Designing a minibinder against TonB

The binder covers a surface of strands, loops and a short stretch of helix on the energy transducer TonB from Burkholderiaceae. Arginines and a lysine bring positive charge to one part of this surface, while another is rich in proline, methionine, leucine and valine. The 72-residue minibinder meets it with its third and fourth helices and the loop between them. All structures here are predictions, and every effect on binding is computed from them rather than measured.

Target sequence: MSGLDQYKVAAAQRVTEVNAREITPGNPQPMLRSVVSLEYWVDRGGNVTRVALYRSNGDHEAERIAIASLRRASPLPAPSRALVDSSGRVRAVETWLFNNDGRYQLRSVAAPQIDGQ

Starting binder: MLSREEMRELGEEILRLAEAGDEEKLREIAEKYAGRNWILHFMARDQIDPDVSDAERELVKNLARAFIKEVS

Predicted structure:
């Protein structure tokens, strides 16, 4: 697992902690309502400096929720020096897996439940 | 619009191609279903996207397996 992949797990844990009431309990449902992928940039202090829609199924409510959840969780963990680019930032992509009720899990931290099957 | 059987068959094909590492065919499926079927688009595209981690690719395969079981 790369350093960036490890960072994405730590960042997703932070988003999950901050937004606990919005998190799907248990496993993601097999027929997801929506999938939203966001591109985000983090500075040396872990501050989210930019968020952009990366890919979406077009569910605008889910897009809004994902963006808000990420911004609410700023600051994220400070990235290691090795990950930071020449502009002082780290870029990553994270994916929100939405259930029908509008709650979600972040794909980087959903893997342990899927690996058990 | 795809039938449940067609969805199952395409999901299984995506899994076979992902296990085989056939990025060219996965890209073809992702492009074919872009704007037409978001589930198939995501399943195929995320297998070849460099911004998706290996752990995420494995989760996508497991979700595809659950999807295939659901539509069967």
């Amino acid at each position: 697992m790369s350093g960036l992949d490890q960072y994405k797990v730590a960042a997703a844990q932070r988003v999950t902690e901050v937004n606990a009431r919005e998190i799907t309990p248990g496993n993601p449902q097999p027929m997801l309502r929506s999938v939203v992928s966001l591109e985000y940039w983090v500075d040396r202090g872990g501050n989210v400096t930019r968020v952009a829609l990366y890919r979406s199924n077009g569910d605008h409510e889910a897009e809004r929720i994902a963006i808000a959840s990420l911004r609410r969780a700023s600051p994220l963990p400070a990235p290691s020096r090795a990950l930071v680019d020449s502009s002082g930032r780290v870029r990553a992509v994270e994916t929100w897996l939405f259930n029908n009720d509008g709650r979600y899990q972040l794909r980087s931290v959903a893997a342990p439940q899927i690996d058990g099957q | 619009m795809l039938s449940r059987e067609e969805m199952r068959e395409l999901g299984e094909e995506i899994l076979r191609l992902a296990e085989a590492g056939d990025e060219e065919k996965l890209r073809e499926i992702a492009e074919k279903y872009a704007g037409r079927n978001w589930i198939l688009h995501f399943m195929a595209r995320d297998q070849i996207d460099p911004d998706v981690s290996d752990a995420e690719r494995e989760l996508v395969k497991n979700l595809a397996r659950a999807f295939i079981k659901e539509v069967s």

Each step makes one mutation in the baseline, the best design so far, and is judged against it.

1. Binder D51, in the loop between the two helices, forms a salt bridge with target R91, hydrogen-bonds to Y54 and rests against Y54 and V93. Its backbone also bonds to target K8. What does D51I do? Result: The mutation is predicted to impair binding severely, and the starting design remains the baseline. The variant cannot be placed reliably on the target. Isoleucine has no polar group to offer Y54 or R91, which probably accounts for the loss.

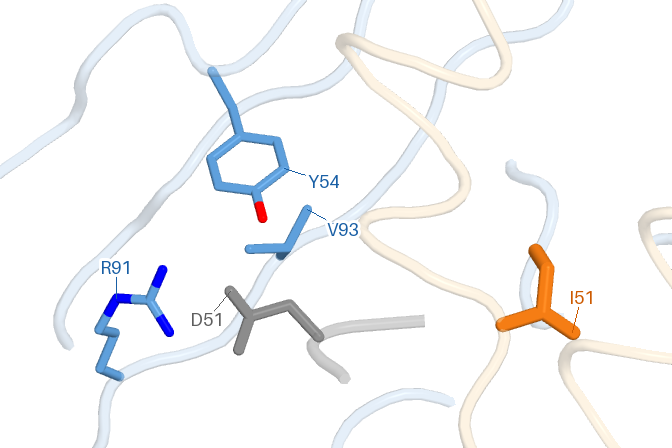
D51I laid onto the earlier design's pose, with the old side chain gray, the new one orange and target Y54, R91 and V93 blue. Throughout, dashed lines are the polar contacts of just the one model drawn; the description keeps to bonds found in a majority of the models.

2. What if the same aspartate, with its links to target Y54 and R91, becomes an amide through D51N? Result: Predicted binding is improved, and D51N joins the baseline. N51 keeps the contacts with target K8, Y54 and V93, and a hydrogen bond to R91 replaces the salt bridge. The site seems to need a compact hydrogen-bonding group more than a negative charge.

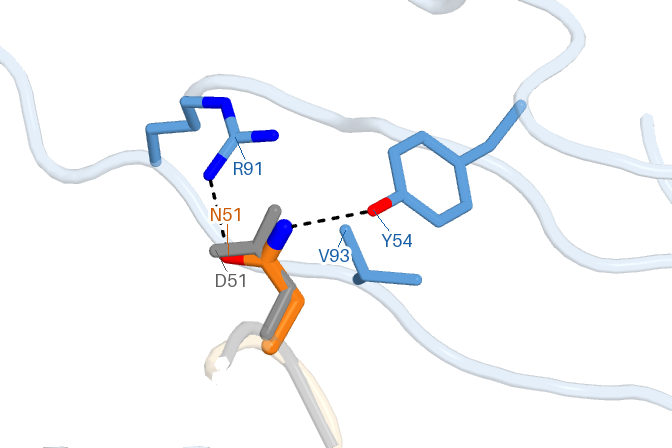
D51N beside target Y54, R91 and V93.

3. Binder I39, on helix 3, has no consistent contact with the target. How does I39Q fare? Result: It is predicted to boost binding, so the baseline becomes D51N+I39Q. Q39 hydrogen-bonds to the backbone of target P30 and L32 and leans on L32. Binder F42 and E70 also gain contacts with target N57 and P30, respectively, while binder R45 stops resting on target R55. The amide probably helps by gripping backbone groups that a hydrocarbon cannot bond to.

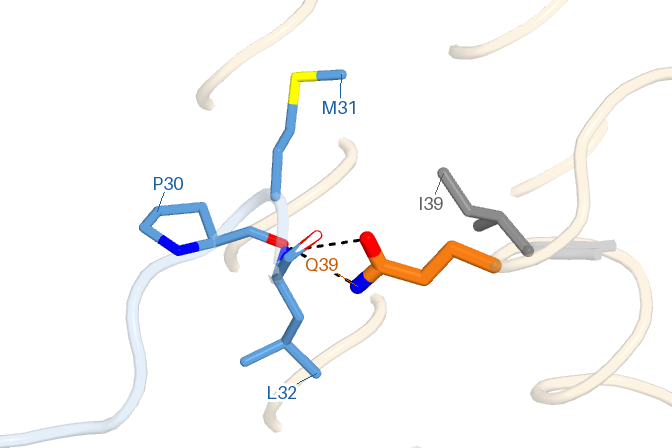
I39Q with target P30, M31 and L32.

4. Near the end of helix 4, binder E70 lies against target P30 and M31. What follows from E70Y? Result: Predicted binding is reduced, and E70 stays. Tyrosine touches the same two residues, so its ring finds no new partner. Binder Q39 loses its packing against target L32 while binder R45 regains its own against R55, shifts that do not clearly explain the decline.

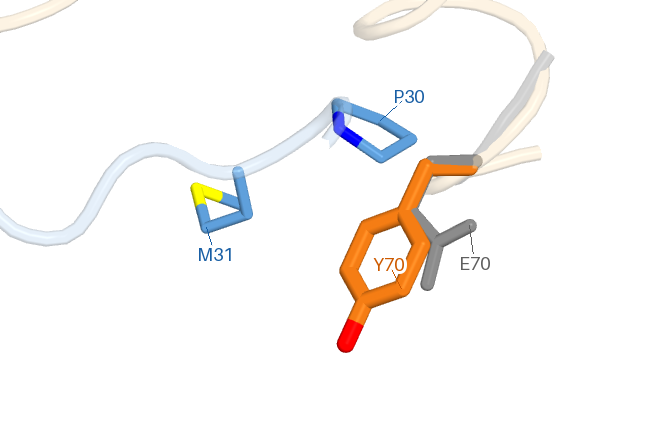
E70Y next to target P30 and M31.

5. Binder L63, on helix 4, makes nonpolar contacts with target P28 and L97. What is the effect of L63H? Result: Predicted binding is essentially unchanged, and the baseline keeps leucine. H63 meets target Q113 instead, and binder L59 and K69 reach target P112 and D115. These gains may offset the loss of the Q39 hydrogen bonds and of the contact between binder W38 and target L32.

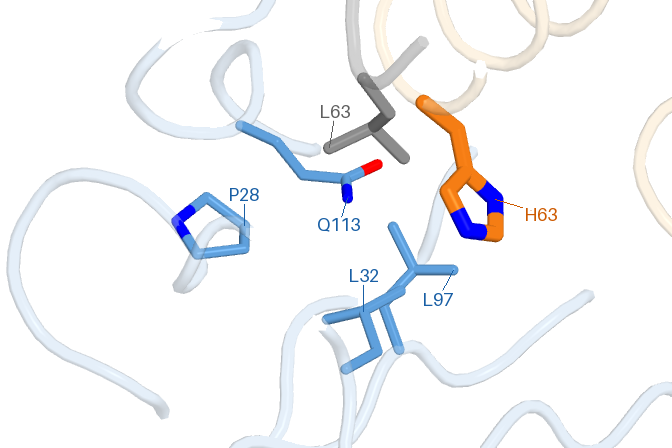
L63H among target P28, L32, L97 and Q113.

6. The small binder residue A66 touches target P30. What happens when A66R puts a long, charged side chain there? Result: The mutation is predicted to be harmless but brings no clear gain, and it is not kept. R66 still touches P30, lies along target Q113 and Q117, and hydrogen-bonds to Q113 and the backbone of P28 and Q117. The cost of ordering an arginine and the target's tail may cancel the value of these bonds.

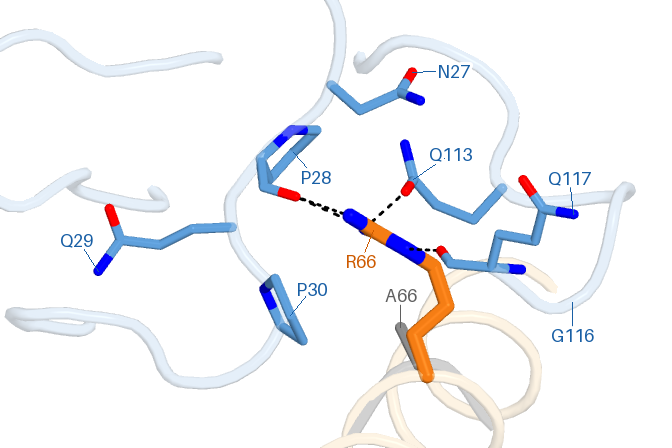
A66R with nearby target residues, including P28, P30, Q113 and Q117.

7. Binder E56 forms salt bridges with target K8 and R107 and lies against R107, close to the like charge of target E94. How does the complex respond to E56L? Result: The change is predicted to destabilize the complex greatly and is discarded. No dependable binding arrangement emerges. Leucine would remove any repulsion from E94, but giving up both salt bridges probably costs much more.

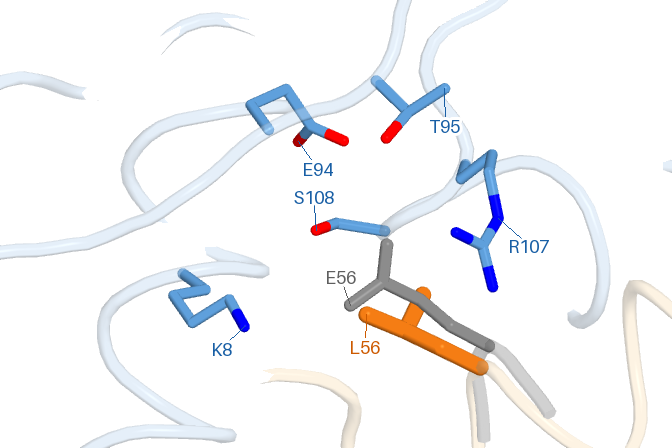
E56L with target K8, E94, T95, R107 and S108.

8. On helix 3, binder D46 pairs with two target arginines, R55 and R107. What comes of D46E, which carries the same charge one carbon farther out? Result: Predicted binding is sharply reduced, so D46 remains. Both salt bridges survive, but the surroundings shift: binder F42 leaves target R55 and S56 and meets T95, and binder Q39 no longer leans on target L32. Fitting the longer acid between the arginines may push the helix out of position.

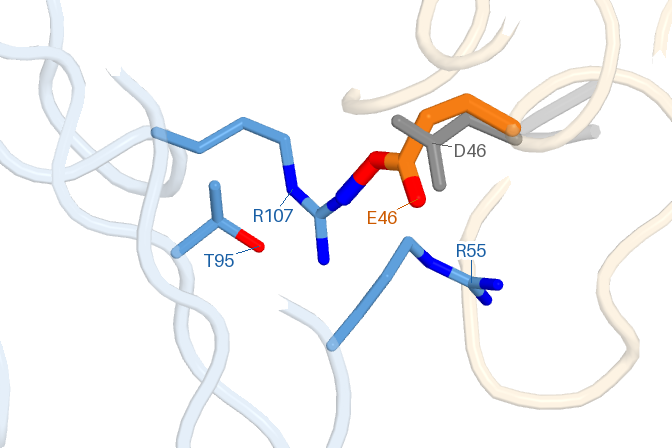
D46E near target R55, T95 and R107.

9. In the binder's loop, D49 rests on target Y54, hydrogen-bonds to it and forms a salt bridge with target R55. What does D49M do? Result: It is predicted to diminish binding greatly and is dropped. M49 only grazes R55, and the Y54 contacts are gone. Methionine can replace neither the charge nor the hydrogen bond, which likely loosens the loop's hold on this target strand.

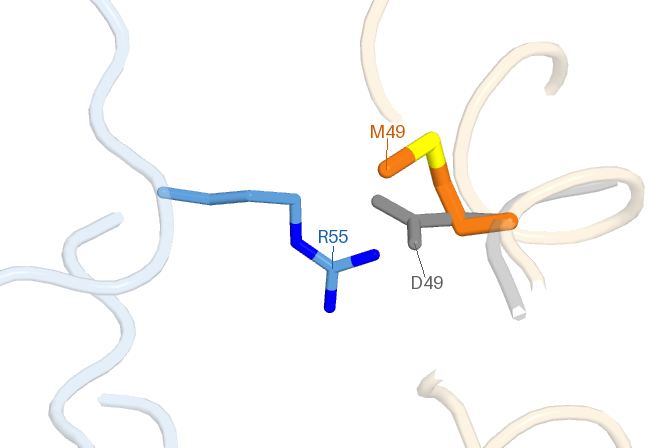
D49M near target R55, with the old binder laid onto the new pose.

10. Binder R45 sits close to another positive residue, target R55. What is the effect of reversing its charge with R45E? Result: Predicted binding is about the same, and R45 stays. E45 forms a salt bridge with R55, but binder D49 loses its own bridge to that arginine. The two acids appear to compete for one partner, leaving little net gain.

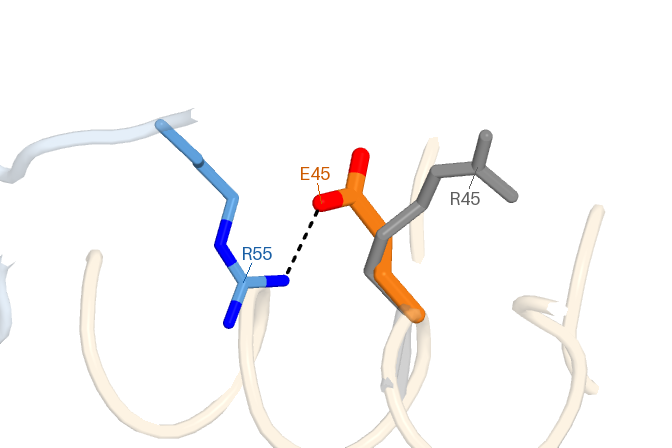
R45E beside target R55.

11. And if R45Q places a neutral side chain next to target R55? Result: This mutation is predicted to impair binding and is left out. Q45 makes only marginal contact with R55, and binder Q39 loses its packing against target L32. Removing the like charge is evidently not enough. Glutamine may give up something arginine provides without the compensating salt bridge of glutamate, though the contacts do not settle this.

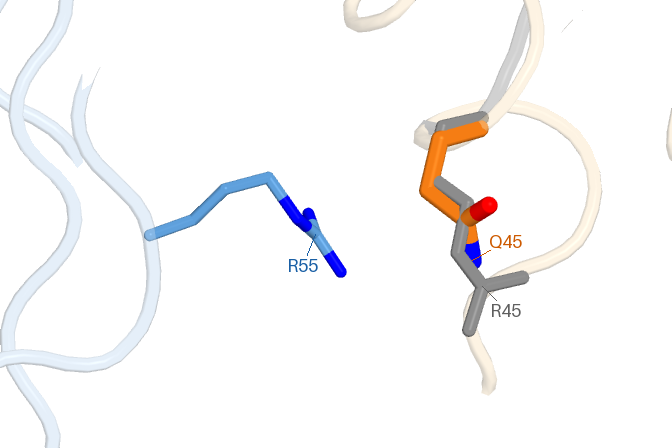
R45Q beside target R55.

12. Binder S53, in the loop, touches D5 on the target's helix. How does S53Y fare? Result: It is predicted to be very harmful, and serine is retained. Y53 reaches both D5 and K8 of the target, but packing is lost between binder E56, L59 and Q39 and target R107, A110 and L32, respectively. The bulky ring may act as a wedge, adding one local contact while disturbing others across the interface.

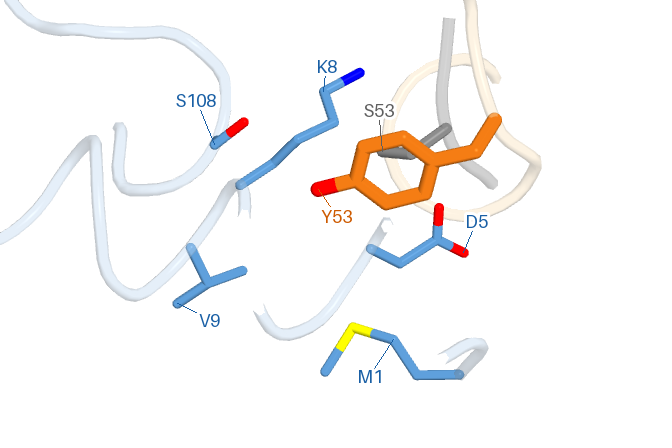
S53Y with target M1, D5, K8, V9 and S108.

13. Binder L59 lies against target R107 and A110. What happens when L59V shortens it? Result: Predicted binding is much as before, and the baseline stands. V59 holds on to R107 but no longer reaches A110, and nothing else shifts. The A110 contact therefore seems to contribute little.

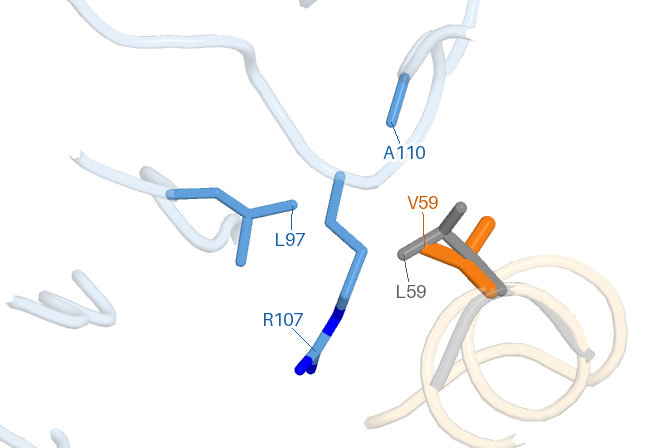
L59V near target L97, R107 and A110.

14. What does the same substitution do as L63V, where the binder's leucine spans target P28 and L97? Result: Here it is predicted to diminish binding, so it is not adopted. V63 touches only P28, and binder Q39 stops leaning on target L32. Valine is probably too short to reach L97 or to find a substitute partner, as histidine does.

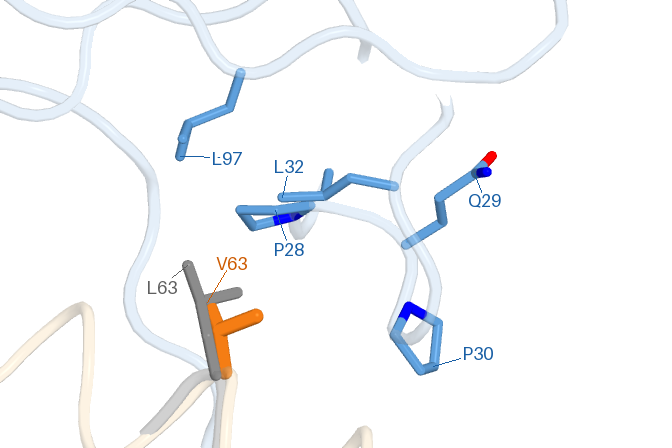
L63V with target P28, Q29, P30, L32 and L97.

15. Suppose L63Y puts an aromatic ring in place of that leucine between target P28 and L97. What follows? Result: The mutation is predicted to be roughly neutral, and L63 stays. Y63 settles against target L32 and Q113, and binder L59 and N62 meet target P112. As with histidine, binder Q39 loses its hydrogen bonds and W38 its contact with L32, which suggests an even trade of one set of contacts for another.

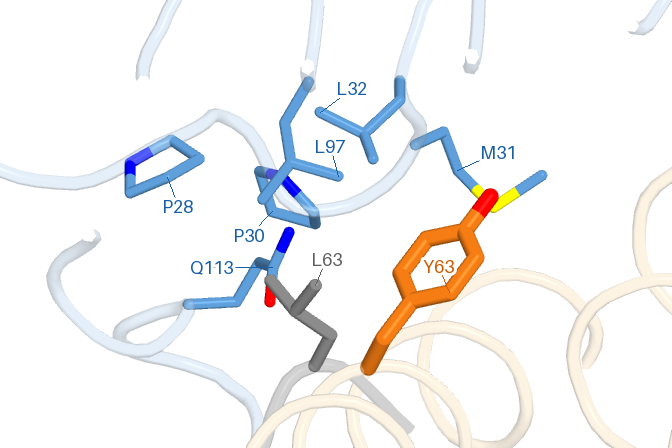
L63Y with surrounding target residues, including P28, L32, L97 and Q113.

16. Binder W38, on helix 3, covers target L32, R33, S34, V35 and N57. What is the effect of W38Y? Result: The swap is predicted to destabilize the complex, and tryptophan is kept. Y38 touches target V35, S56 and N57 and hydrogen-bonds to the S56 backbone, but leaves L32 through S34. Binder F42 also moves off target R55, S56 and N57 and toward L32. The smaller ring seems unable to cover the same patch.

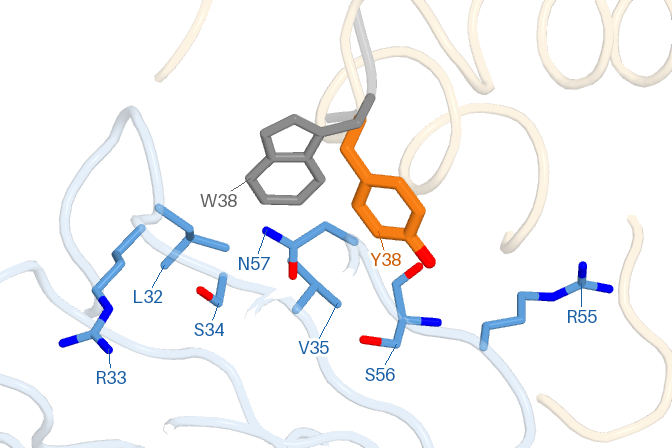
W38Y with target L32 through V35 and R55 through N57.

17. Binder Q39 bonds to the backbone of target P30 and L32 and rests against L32. What does Q39L do? Result: Predicted binding is reduced, so glutamine remains. L39 touches target M31 but cannot make either hydrogen bond. Since both leucine and isoleucine trail glutamine, the position likely benefits more from bonding to the backbone than from nonpolar contact.

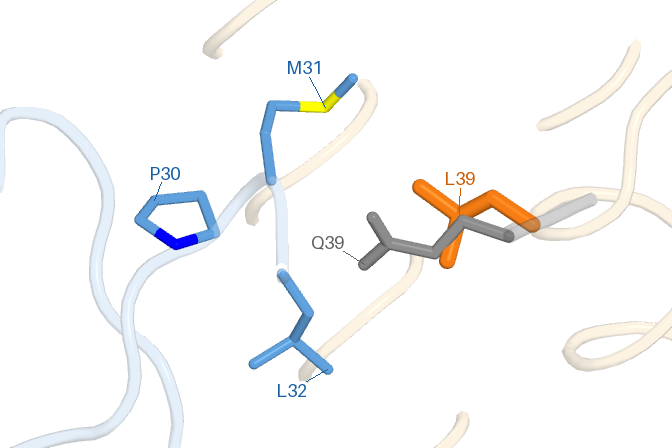
Q39L with target P30, M31 and L32.

18. W38Q exchanges the binder ring lying over target L32 through V35 and N57 for a flexible amide. How does it fare? Result: It is predicted to be harmful and is not carried forward. Q38 hydrogen-bonds to the backbone of target L32 and V35 and touches S34 and N57, while binder F42 again leaves target R55 and S56. As with tyrosine, new hydrogen bonds apparently fail to repay the loss of tryptophan's broad surface.

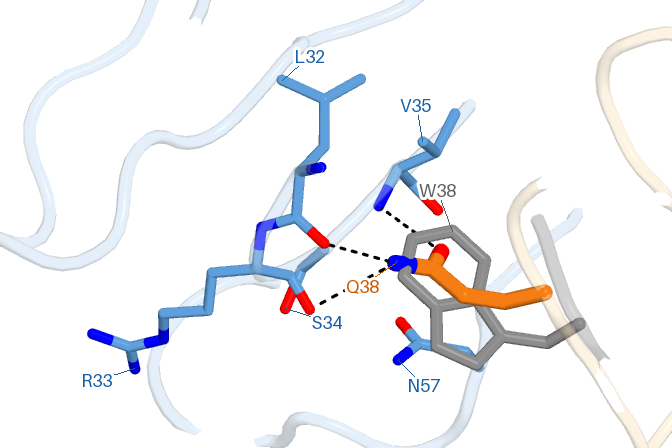
W38Q with target L32, R33, S34, V35 and N57.

19. What happens when L63K gives a positive charge to the binder position that contacts target P28 and L97? Result: The mutation is predicted to impair binding drastically, and the baseline is unaltered. The modelled complex is too uncertain for its contacts to be read. A plausible cause is the cost of placing a charge among nonpolar residues, which the largely uncharged alternatives avoid.

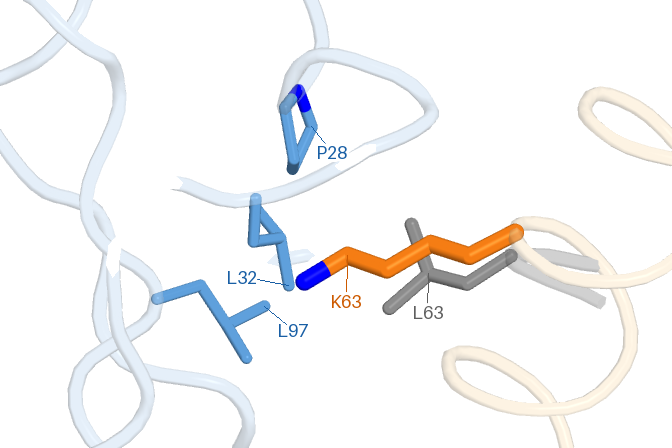
L63K laid onto the earlier design's pose, with target P28, L32 and L97.

The best design overall is D51N+I39Q. Its predicted binding is greatly improved over the start, and its interface is modelled with confidence.

Final binder: MLSREEMRELGEEILRLAEAGDEEKLREIAEKYAGRNWQLHFMARDQIDPNVSDAERELVKNLARAFIKEVS

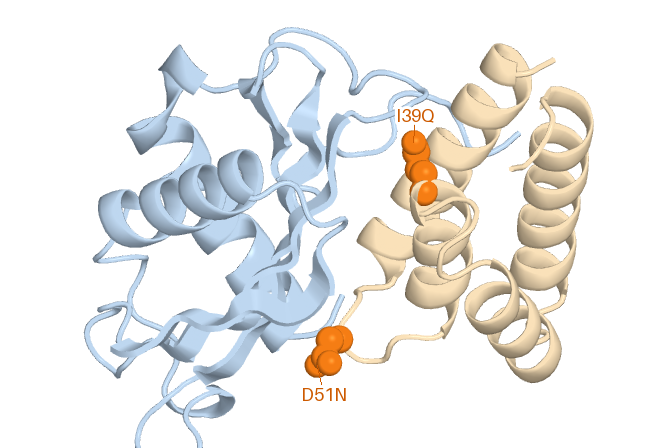
The whole final complex, with the target pale blue, the binder pale orange and the side chains from D51N+I39Q as orange spheres.

What does this target want from a binder? On its charged side, the predictions favor acids in specific places: binder D46 between target R55 and R107, D49 beside Y54 and R55, and E56 between K8 and R107. At binder position 51 they prefer asparagine, which hydrogen-bonds to target Y54 and R91, and at 53 a small serine over a large ring.

Around target P28 through V35, they favor a broad tryptophan at binder position 38 and a glutamine at 39 that bonds to the target's backbone. Position 63 suits an uncharged side chain with enough reach, with leucine, histidine and tyrosine about equal. Binder F42, V60 and F67 supply further nonpolar contacts, although no step tests them directly.

The predictions argue against nonpolar replacements at binder positions 39, 49, 51 and 56, a smaller residue at 38, glutamine at 45, a longer acid at 46, tyrosine at 53 or 70, and valine or lysine at 63. R45E, L59V and A66R are tolerated without computed benefit. An added contact is worth pursuing only when weighed against what it displaces elsewhere in the modelled interface.